Point mutations in a minibinder against an actinomycete protein

The target was the mycothiol-dependent maleylpyruvate isomerase metal-binding domain-containing protein from Actinomycetes.

Target sequence, possibly one domain of the protein: MPNTLEFADLGEAIGNATAVLRNNAASAGLAVAVPTCPGWTMHDLLAHQGMVHRWAAAKVRDEPTRHDPEVLAEAAASDDLLQWLDDGMVDLLNALAGAPDDLEVPFFLMDAPAPRQAWTRRQAHETTIHGVDAMAARLGRAPLPQELWFSPALARDGIDELLMGFTGLAHYGLTLPRPARVSVQTDDGLGAWTVAIGPDGAVPASGAHPDADTVLTGSARGLYTGLWNRGDAFTTHGDPEPLRFLREQLRVAR

Starting sequence of the 64-residue minibinder: GYPAVKAEWEELSDQLAVLQAQIDAYKAQGDTENAARVTAEFDKIYPIYKPVDFELDRMYFLDP

Folding the sequences together gives this model.
Amino acid sequence: MPNTLEFADLGEAIGNATAVLRNNAASAGLAVAVPTCPGWTMHDLLAHQGMVHRWAAAKVRDEPTRHDPEVLAEAAASDDLLQWLDDGMVDLLNALAGAPDDLEVPFFLMDAPAPRQAWTRRQAHETTIHGVDAMAARLGRAPLPQELWFSPALARDGIDELLMGFTGLAHYGLTLPRPARVSVQTDDGLGAWTVAIGPDGAVPASGAHPDADTVLTGSARGLYTGLWNRGDAFTTHGDPEPLRFLREQLRVAR
Amino acid sequence: GYPAVKAEWEELSDQLAVLQAQIDAYKAQGDTENAARVTAEFDKIYPIYKPVDFELDRMYFLDP
Repeated sequence: MPNTLEFADLGEAIGNATAVLRNNAASAGLAVAVPTCPGWTMHDLLAHQGMVHRWAAAKVRDEPTRHDPEVLAEAAASDDLLQWLDDGMVDLLNALAGAPDDLEVPFFLMDAPAPRQAWTRRQAHETTIHGVDAMAARLGRAPLPQELWFSPALARDGIDELLMGFTGLAHYGLTLPRPARVSVQTDDGLGAWTVAIGPDGAVPASGAHPDADTVLTGSARGLYTGLWNRGDAFTTHGDPEPLRFLREQLRVAR
Repeated sequence: GYPAVKAEWEELSDQLAVLQAQIDAYKAQGDTENAARVTAEFDKIYPIYKPVDFELDRMYFLDP
């Protein structure tokens, strides 16, 4: 599959992004606001990420998950939240490494790879986007693409996951009475997608569409963070309304 | 809807948590016979829990 990383690269991405969360929290402190997650402090961001890592580890091991308030209370009671975060990341990476290649556990996204890869991919991007949030807390603004630590290849993998895996889910309410197409093209020429939004939902596809109503161009990193509503470092061509709608619907309440 | 699914999930999760604590205690004592017995009870509930857990995840996605 074009624009999909291997399991080992996705696992490394989890570790790298957790280090970014940890390092920005150590630098900026736990009380600073996270401008890209309104209402959250850095403490809230780290507690959330450590909870999500533990949740994912339980899913991969085919075990019951803990109640969210219990895990968040554990984070709040921790003497060393940065270590608590690292411990959860290690727990997740151990679960993923220990899982068989033919792991059979549920997964939610459309067009997903086999479950072991799918869970690793989801956690790589969950952690990476919250790494961007931790940088935003330290900077007081969303980071520019050149300030980001991850590769264009990781960014292209993340665009693929978002467009191919999320947009078709009924949860996001991507319906329009008159059809519209949004194409996304990375400046490196290595990534292109189209989301067709109509009265029956959204249908993503690989490749640009010559008749797209809206075309987004930019660096892979700029498009990736922009589609996750963490900045506007991309160029919009054509009708801006289909993109505004797409980004608004993908901004999940939380 | 979501409140009903969440309530069912909490009920099943609480039951599994109690059974897991008993299993862990029996294993720590070396009581493999009782650990196996309680594991069998856990294994009766877990298949009921899994689809409820999956439905909860579908209703409540990962992003902040």

All structures and binding outcomes described here were computed, and none was measured.

The first mutant carried p.Asp53Trp, in helix 2 of the binder, where the aspartate formed a salt bridge with target Lys59. Predicted binding was weaker than for the starting design, which remained the running best. The mutant could not be placed reliably on the target, so its contacts were unknown. Tryptophan is bulky and uncharged, and the loss of a compact partner for the lysine was a likely cause.

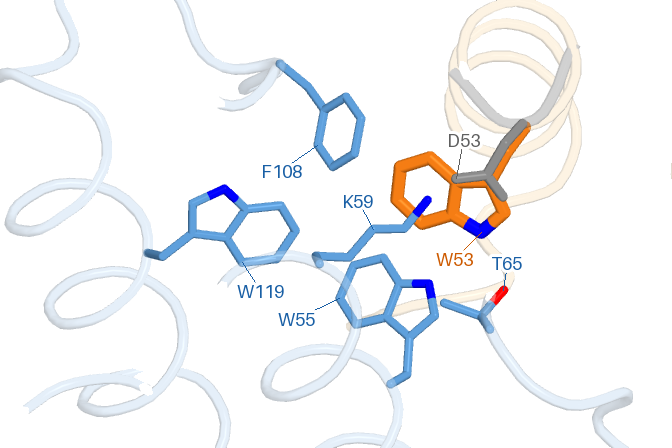
The p.Asp53Trp mutant laid onto the starting pose, with the old side chain in gray, the new one in orange, and target Trp55, Lys59, Thr65, Phe108 and Trp119 in blue. Dashes in these pictures mark polar contacts in a single prediction; the text goes by what most predictions agree on, which may be fewer bonds.

The mutation p.Tyr49Leu replaced a helix 2 tyrosine that rested against target Pro64 and hydrogen-bonded to target Thr65, including its backbone. It reduced predicted binding and was not kept. No dependable model of the complex emerged. Leucine could in principle offer the proline a hydrophobic surface, but it has neither a flat ring nor a hydroxyl, so it probably could not hold this target loop in the same way.

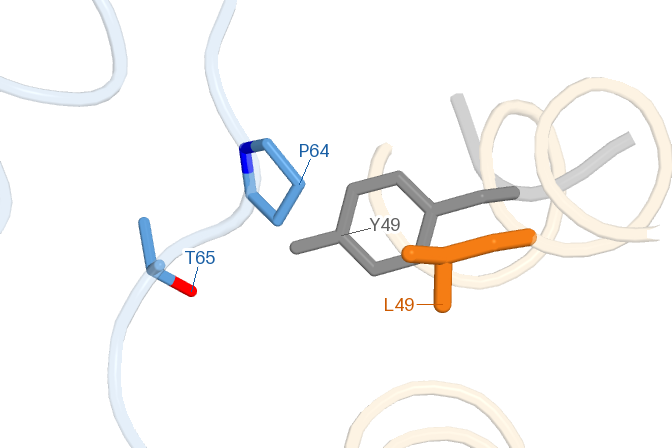
The site of p.Tyr49Leu, with target Pro64 and Thr65.

In p.Tyr49Arg, the same tyrosine beside target Pro64 and Thr65 gave way to a long, positively charged residue. This mutant was also predicted to bind more weakly than the start, and its position on the target was uncertain. Arginine can donate hydrogen bonds, but its flexible chain may have been a poor substitute for a hydroxyl held on a rigid ring.

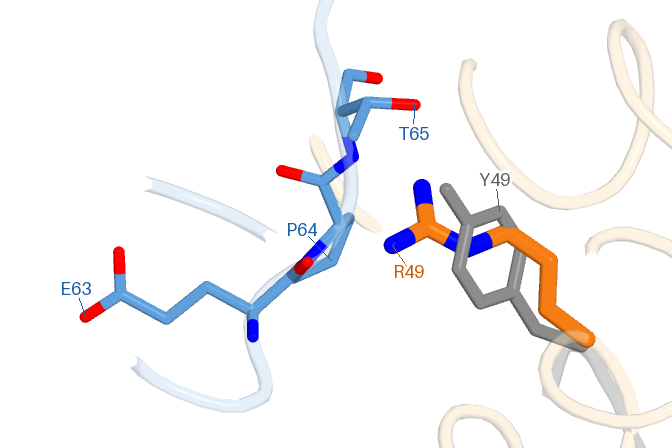
The p.Tyr49Arg mutant laid onto the starting pose, beside target Glu63, Pro64 and Thr65.

At the binder's C-terminus, p.Pro64Arg changed a loop proline that lay against target Trp40 and His130. Predicted binding improved, and the mutant became the running best. The arginine lay along target Val52 and Trp55 and formed a salt bridge with target Asp68. Nearby, binder Phe61 gained contact with target Arg122, and binder Leu62 with target Phe166 and Tyr172. Arginine probably suited this site because its long stem can cover nonpolar side chains while its tip pairs with an acid. Removing the proline may also have let the tail settle differently.

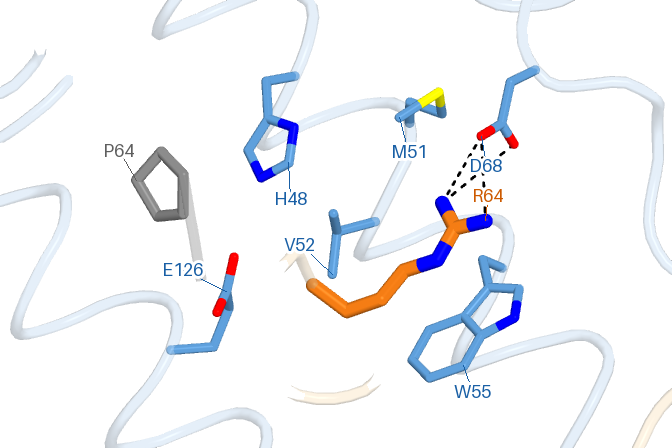
The site of p.Pro64Arg, with the old binder laid onto the new pose and target His48, Met51, Val52, Trp55, Asp68 and Glu126 drawn.

With Arg64 carried forward, p.Tyr49Val altered the binder tyrosine that contacted target Pro64 and hydrogen-bonded to target Thr65. Predicted binding was much weaker than for the running best. The model gave no trustworthy arrangement of the two proteins. Valine was probably too short to reach the loop and could not replace the hydrogen bonds, and its branching near the backbone also tends to disfavor helices.

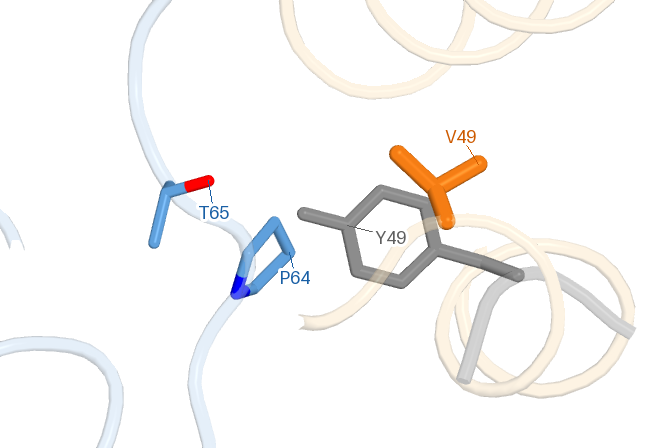
The p.Tyr49Val mutant laid onto the pose of the running best, with target Pro64 and Thr65.

The next mutant, p.Asp63Phe, changed a binder tail residue that only grazed target His48, Val252 and Ala253. Predicted binding was essentially unchanged, and the aspartate was retained. The phenylalanine leaned on target Ala253, which offers little surface to a large ring. That an acid and an aromatic residue fared alike suggested that this side chain contributed little in this design.

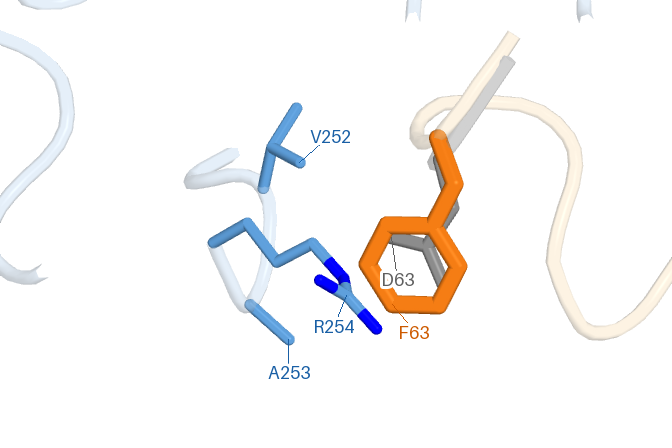
The site of p.Asp63Phe, with target Val252, Ala253 and Arg254.

Next door, p.Leu62Tyr replaced a leucine nestled among target Phe166, Tyr172, Trp228 and Val252. The result was about the same predicted binding, so the running best stood. The tyrosine kept contact with target Tyr172 and Val252, but not with Phe166 or Trp228. Its broader surface may have compensated, though the contacts alone did not explain the even result.

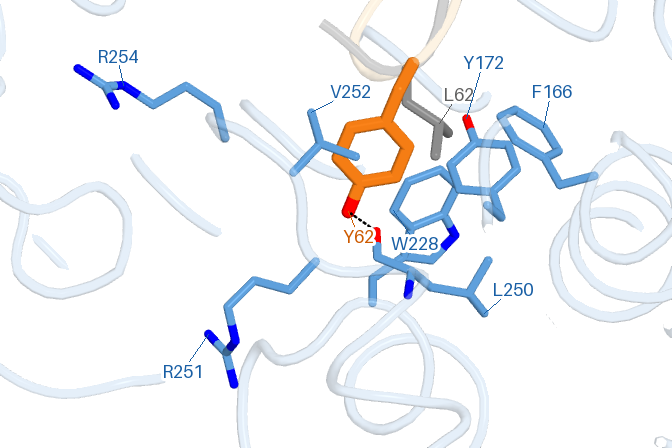
The site of p.Leu62Tyr, among target residues including Phe166, Tyr172, Trp228 and Val252.

With p.Arg64Asn, a short, neutral amide replaced the binder's terminal arginine, which touched target Val52 and Trp55 and paired with target Asp68. Predicted binding was reduced, and arginine stayed. The asparagine found no lasting partner, and binder Leu62 lost its contact with target Val252. Since both proline and asparagine fell short of arginine, its advantage probably came from reach and charge, beyond any freedom gained by removing proline.

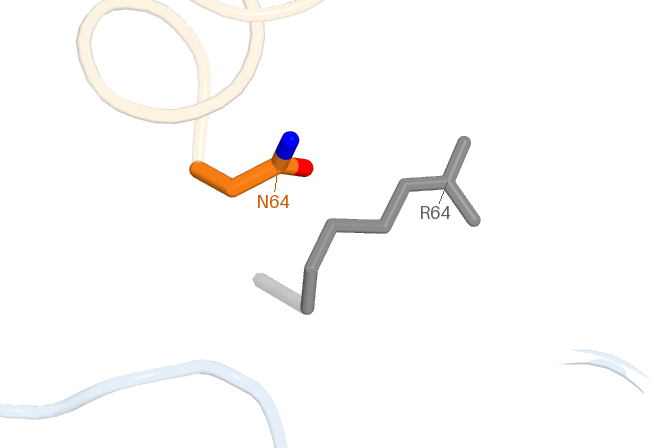
The site of p.Arg64Asn, with the old binder laid onto the new pose and no target residues drawn.

Back in helix 2, p.Tyr46His changed a tyrosine that lay across target Asp62, Glu63 and Pro64. It also hydrogen-bonded to that aspartate and to the target backbone at Asp62 and Glu63. The mutant had weaker predicted binding and was set aside. Histidine made only glancing contact with target Asp62 and Pro64. Although it is aromatic and can form hydrogen bonds, it was probably too short to reach the groups that the tyrosine had engaged.

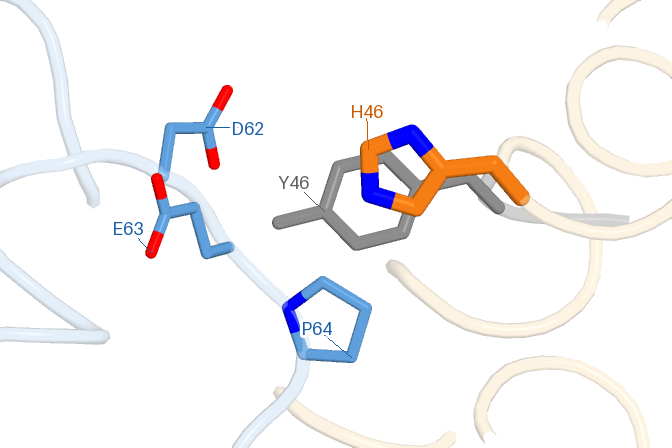
The site of p.Tyr46His, with target Asp62, Glu63 and Pro64.

The mutation p.Asp53Trp was then tried in the design carrying Arg64, again replacing the binder aspartate paired with target Lys59. This time predicted binding was greatly reduced, and once more no reliable complex was obtained. The altered tail apparently could not make up for exchanging a small, charged residue for a large ring in helix 2.

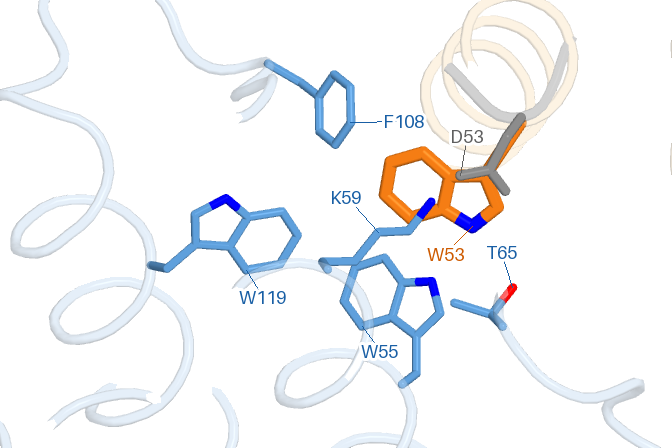
The p.Asp53Trp mutant laid onto the pose of the running best, with target Trp55, Lys59, Thr65, Phe108 and Trp119.

In helix 1, p.Leu16Met exchanged a leucine touching target Pro64 for a longer, unbranched hydrophobic residue. Predicted binding became weaker, so leucine was kept. Methionine still touched the proline, but binder Tyr46 lost its close fit against target Asp62 and its hydrogen bond to the backbone of target Glu63. The cost may therefore have been indirect, with the mutation preserving its own contact while disturbing a neighbor's.

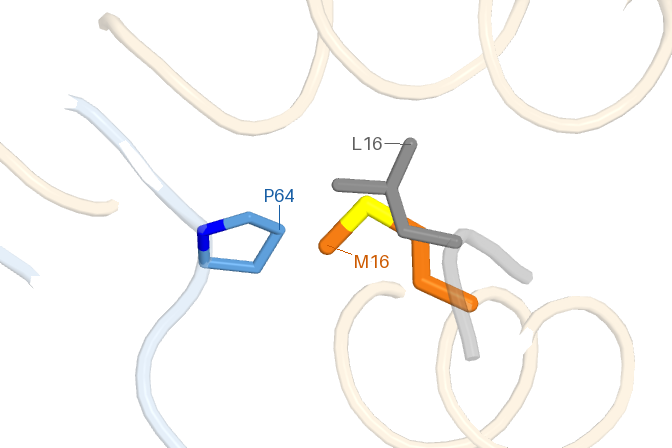
The site of p.Leu16Met, with target Pro64.

Also in helix 1, p.Trp9Tyr replaced the tryptophan that covered target Thr65 and His67. A large drop in predicted binding followed, and the mutation was not carried forward. The binding geometry was too uncertain to assign new contacts. An aromatic ring alone was evidently insufficient, perhaps because this stretch of the target loop needed the wider face of tryptophan.

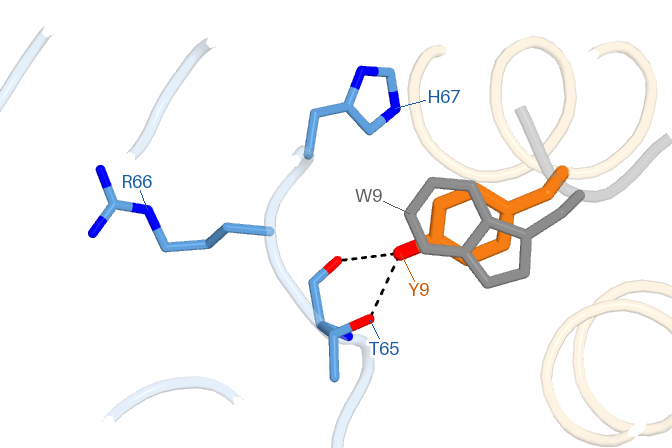
The site of p.Trp9Tyr, with target Thr65, Arg66 and His67.

The mutation p.Tyr49Phe removed only the hydroxyl from the binder tyrosine that sat against target Pro64 and hydrogen-bonded to target Thr65. Predicted binding was far weaker than for the running best, and the mutant could not be positioned with any certainty. Because the ring was preserved, the comparison pointed to the hydroxyl and its hydrogen bonds. That inference also fitted leucine, arginine and valine, all of which lack the group.

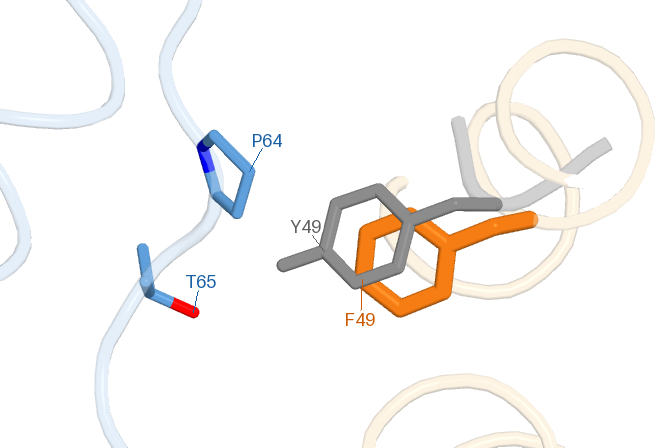
The site of p.Tyr49Phe, with target Pro64 and Thr65.

In p.Asp53Glu, the binder acid paired with target Lys59 was lengthened by one methylene group. This reduced predicted binding, and aspartate remained. Glutamate kept the salt bridge and added hydrogen bonds to target Thr65, including its backbone. However, binder Tyr46 no longer rested on target Glu63, and binder Leu62 lost target Phe166 and Val252 while gaining target His171. The longer side chain may have shifted the binder. Taken with the tryptophan mutants, this suggested that size mattered here as well as charge.

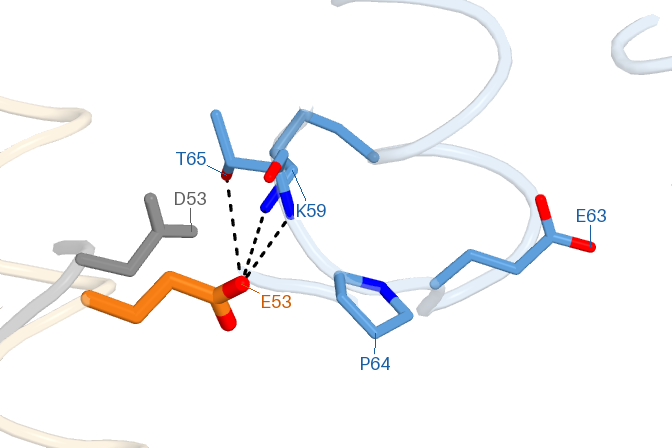
The site of p.Asp53Glu, with target Lys59, Glu63, Pro64 and Thr65.

One residue along helix 2, p.Phe54Leu replaced a phenylalanine lying against target Pro106 and Phe108. Predicted binding was much stronger, and this mutant, which also carried Arg64, became the running best. Leucine touched the same target residues. Elsewhere, binder Lys50 gained contact with target Pro106 and binder Asp63 with target Val252, while binder Phe61 exchanged target Arg122 for Tyr172. The smaller hydrophobic side chain plausibly let the helix sit more snugly against this patch.

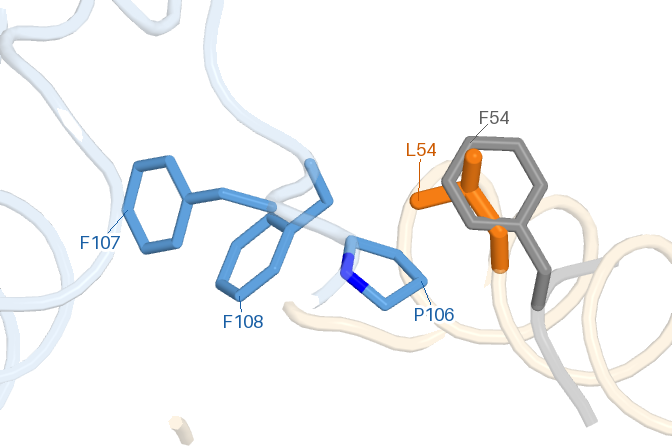
The site of p.Phe54Leu, with target Pro106, Phe107 and Phe108.

On that background, p.Asp57Asn neutralized a helix 2 aspartate that formed a salt bridge with target Lys59 and touched target Phe108. Predicted binding fell sharply, leaving the running best as it was. Asparagine merely brushed target Trp55 and Lys59, and binder Asp63 lost contact with target Val252. Since asparagine and aspartate are nearly the same size, the missing negative charge was the most likely cause.

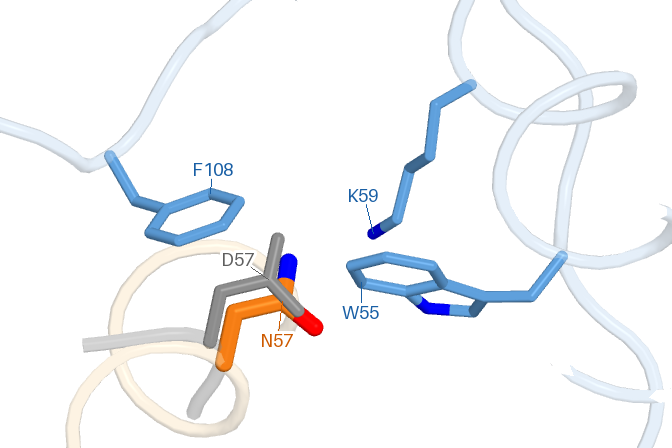
The site of p.Asp57Asn, with target Trp55, Lys59 and Phe108.

In the binder's tail, p.Phe61Ala removed a ring that contacted target Phe108, Phe166 and Tyr172. Predicted binding was improved, making this mutant the running best. Alanine still touched target Phe108 and Phe166. The backbone of binder Leu62 gained a hydrogen bond to target Tyr172, and binder Asp63 formed a salt bridge with target Arg254, although binder Arg64 lost contact with target Val52. Removing the ring may have given the tail room to make these polar interactions.

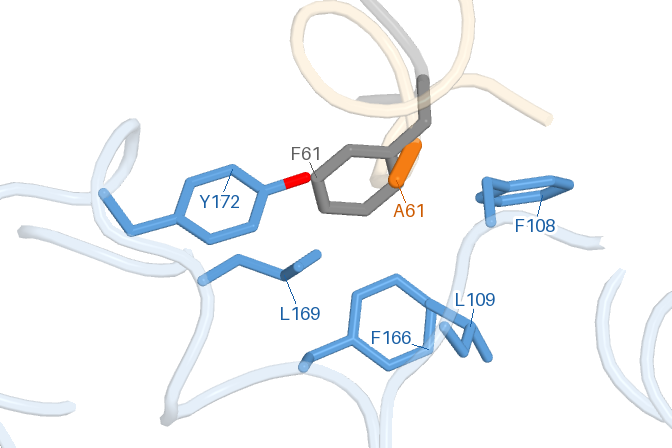
The site of p.Phe61Ala, with target Phe108, Leu109, Phe166, Leu169 and Tyr172.

The best design overall was p.Phe54Leu+p.Phe61Ala+p.Pro64Arg. Its predicted binding was much stronger than that of the start, and its interface was modelled with confidence.

Final sequence: GYPAVKAEWEELSDQLAVLQAQIDAYKAQGDTENAARVTAEFDKIYPIYKPVDLELDRMYALDR

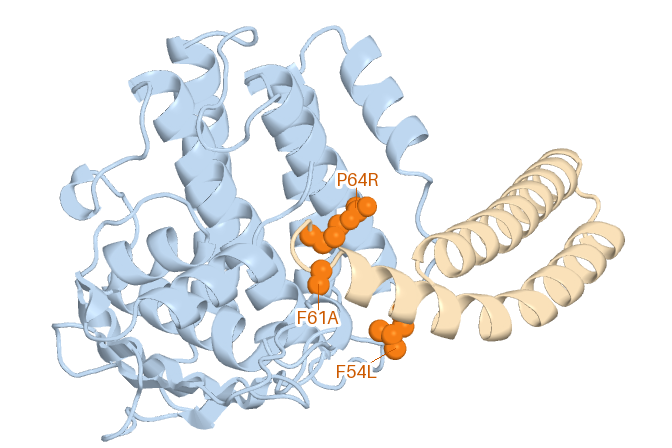
The whole final complex, with the target in pale blue, the binder in pale orange, and the side chains of p.Phe54Leu+p.Phe61Ala+p.Pro64Arg as orange spheres.

The predictions favored a binder that held the target loop from Asp62 to His67 with closely matched side chains. These were tryptophan at binder position 9, leucine at 16, and tyrosines at 46 and 49, whose hydroxyls could reach the target backbone. Even conservative replacements at these positions weakened predicted binding. Facing target Lys59, the predictions favored aspartates at binder positions 53 and 57. A longer or bulkier residue at 53 and a neutral amide at 57 were changes to avoid.

Near target Pro106, Phe108 and Phe166, the predictions preferred smaller hydrophobic residues to phenylalanine, with leucine at binder position 54 and alanine at 61. At binder position 64 they favored arginine, which could lie along target Trp55 and pair with target Asp68, over proline or asparagine. Binder positions 62 and 63 tolerated aromatic replacements without benefit, although those were tested before the tail gained its backbone hydrogen bond to target Tyr172 and its salt bridge with target Arg254.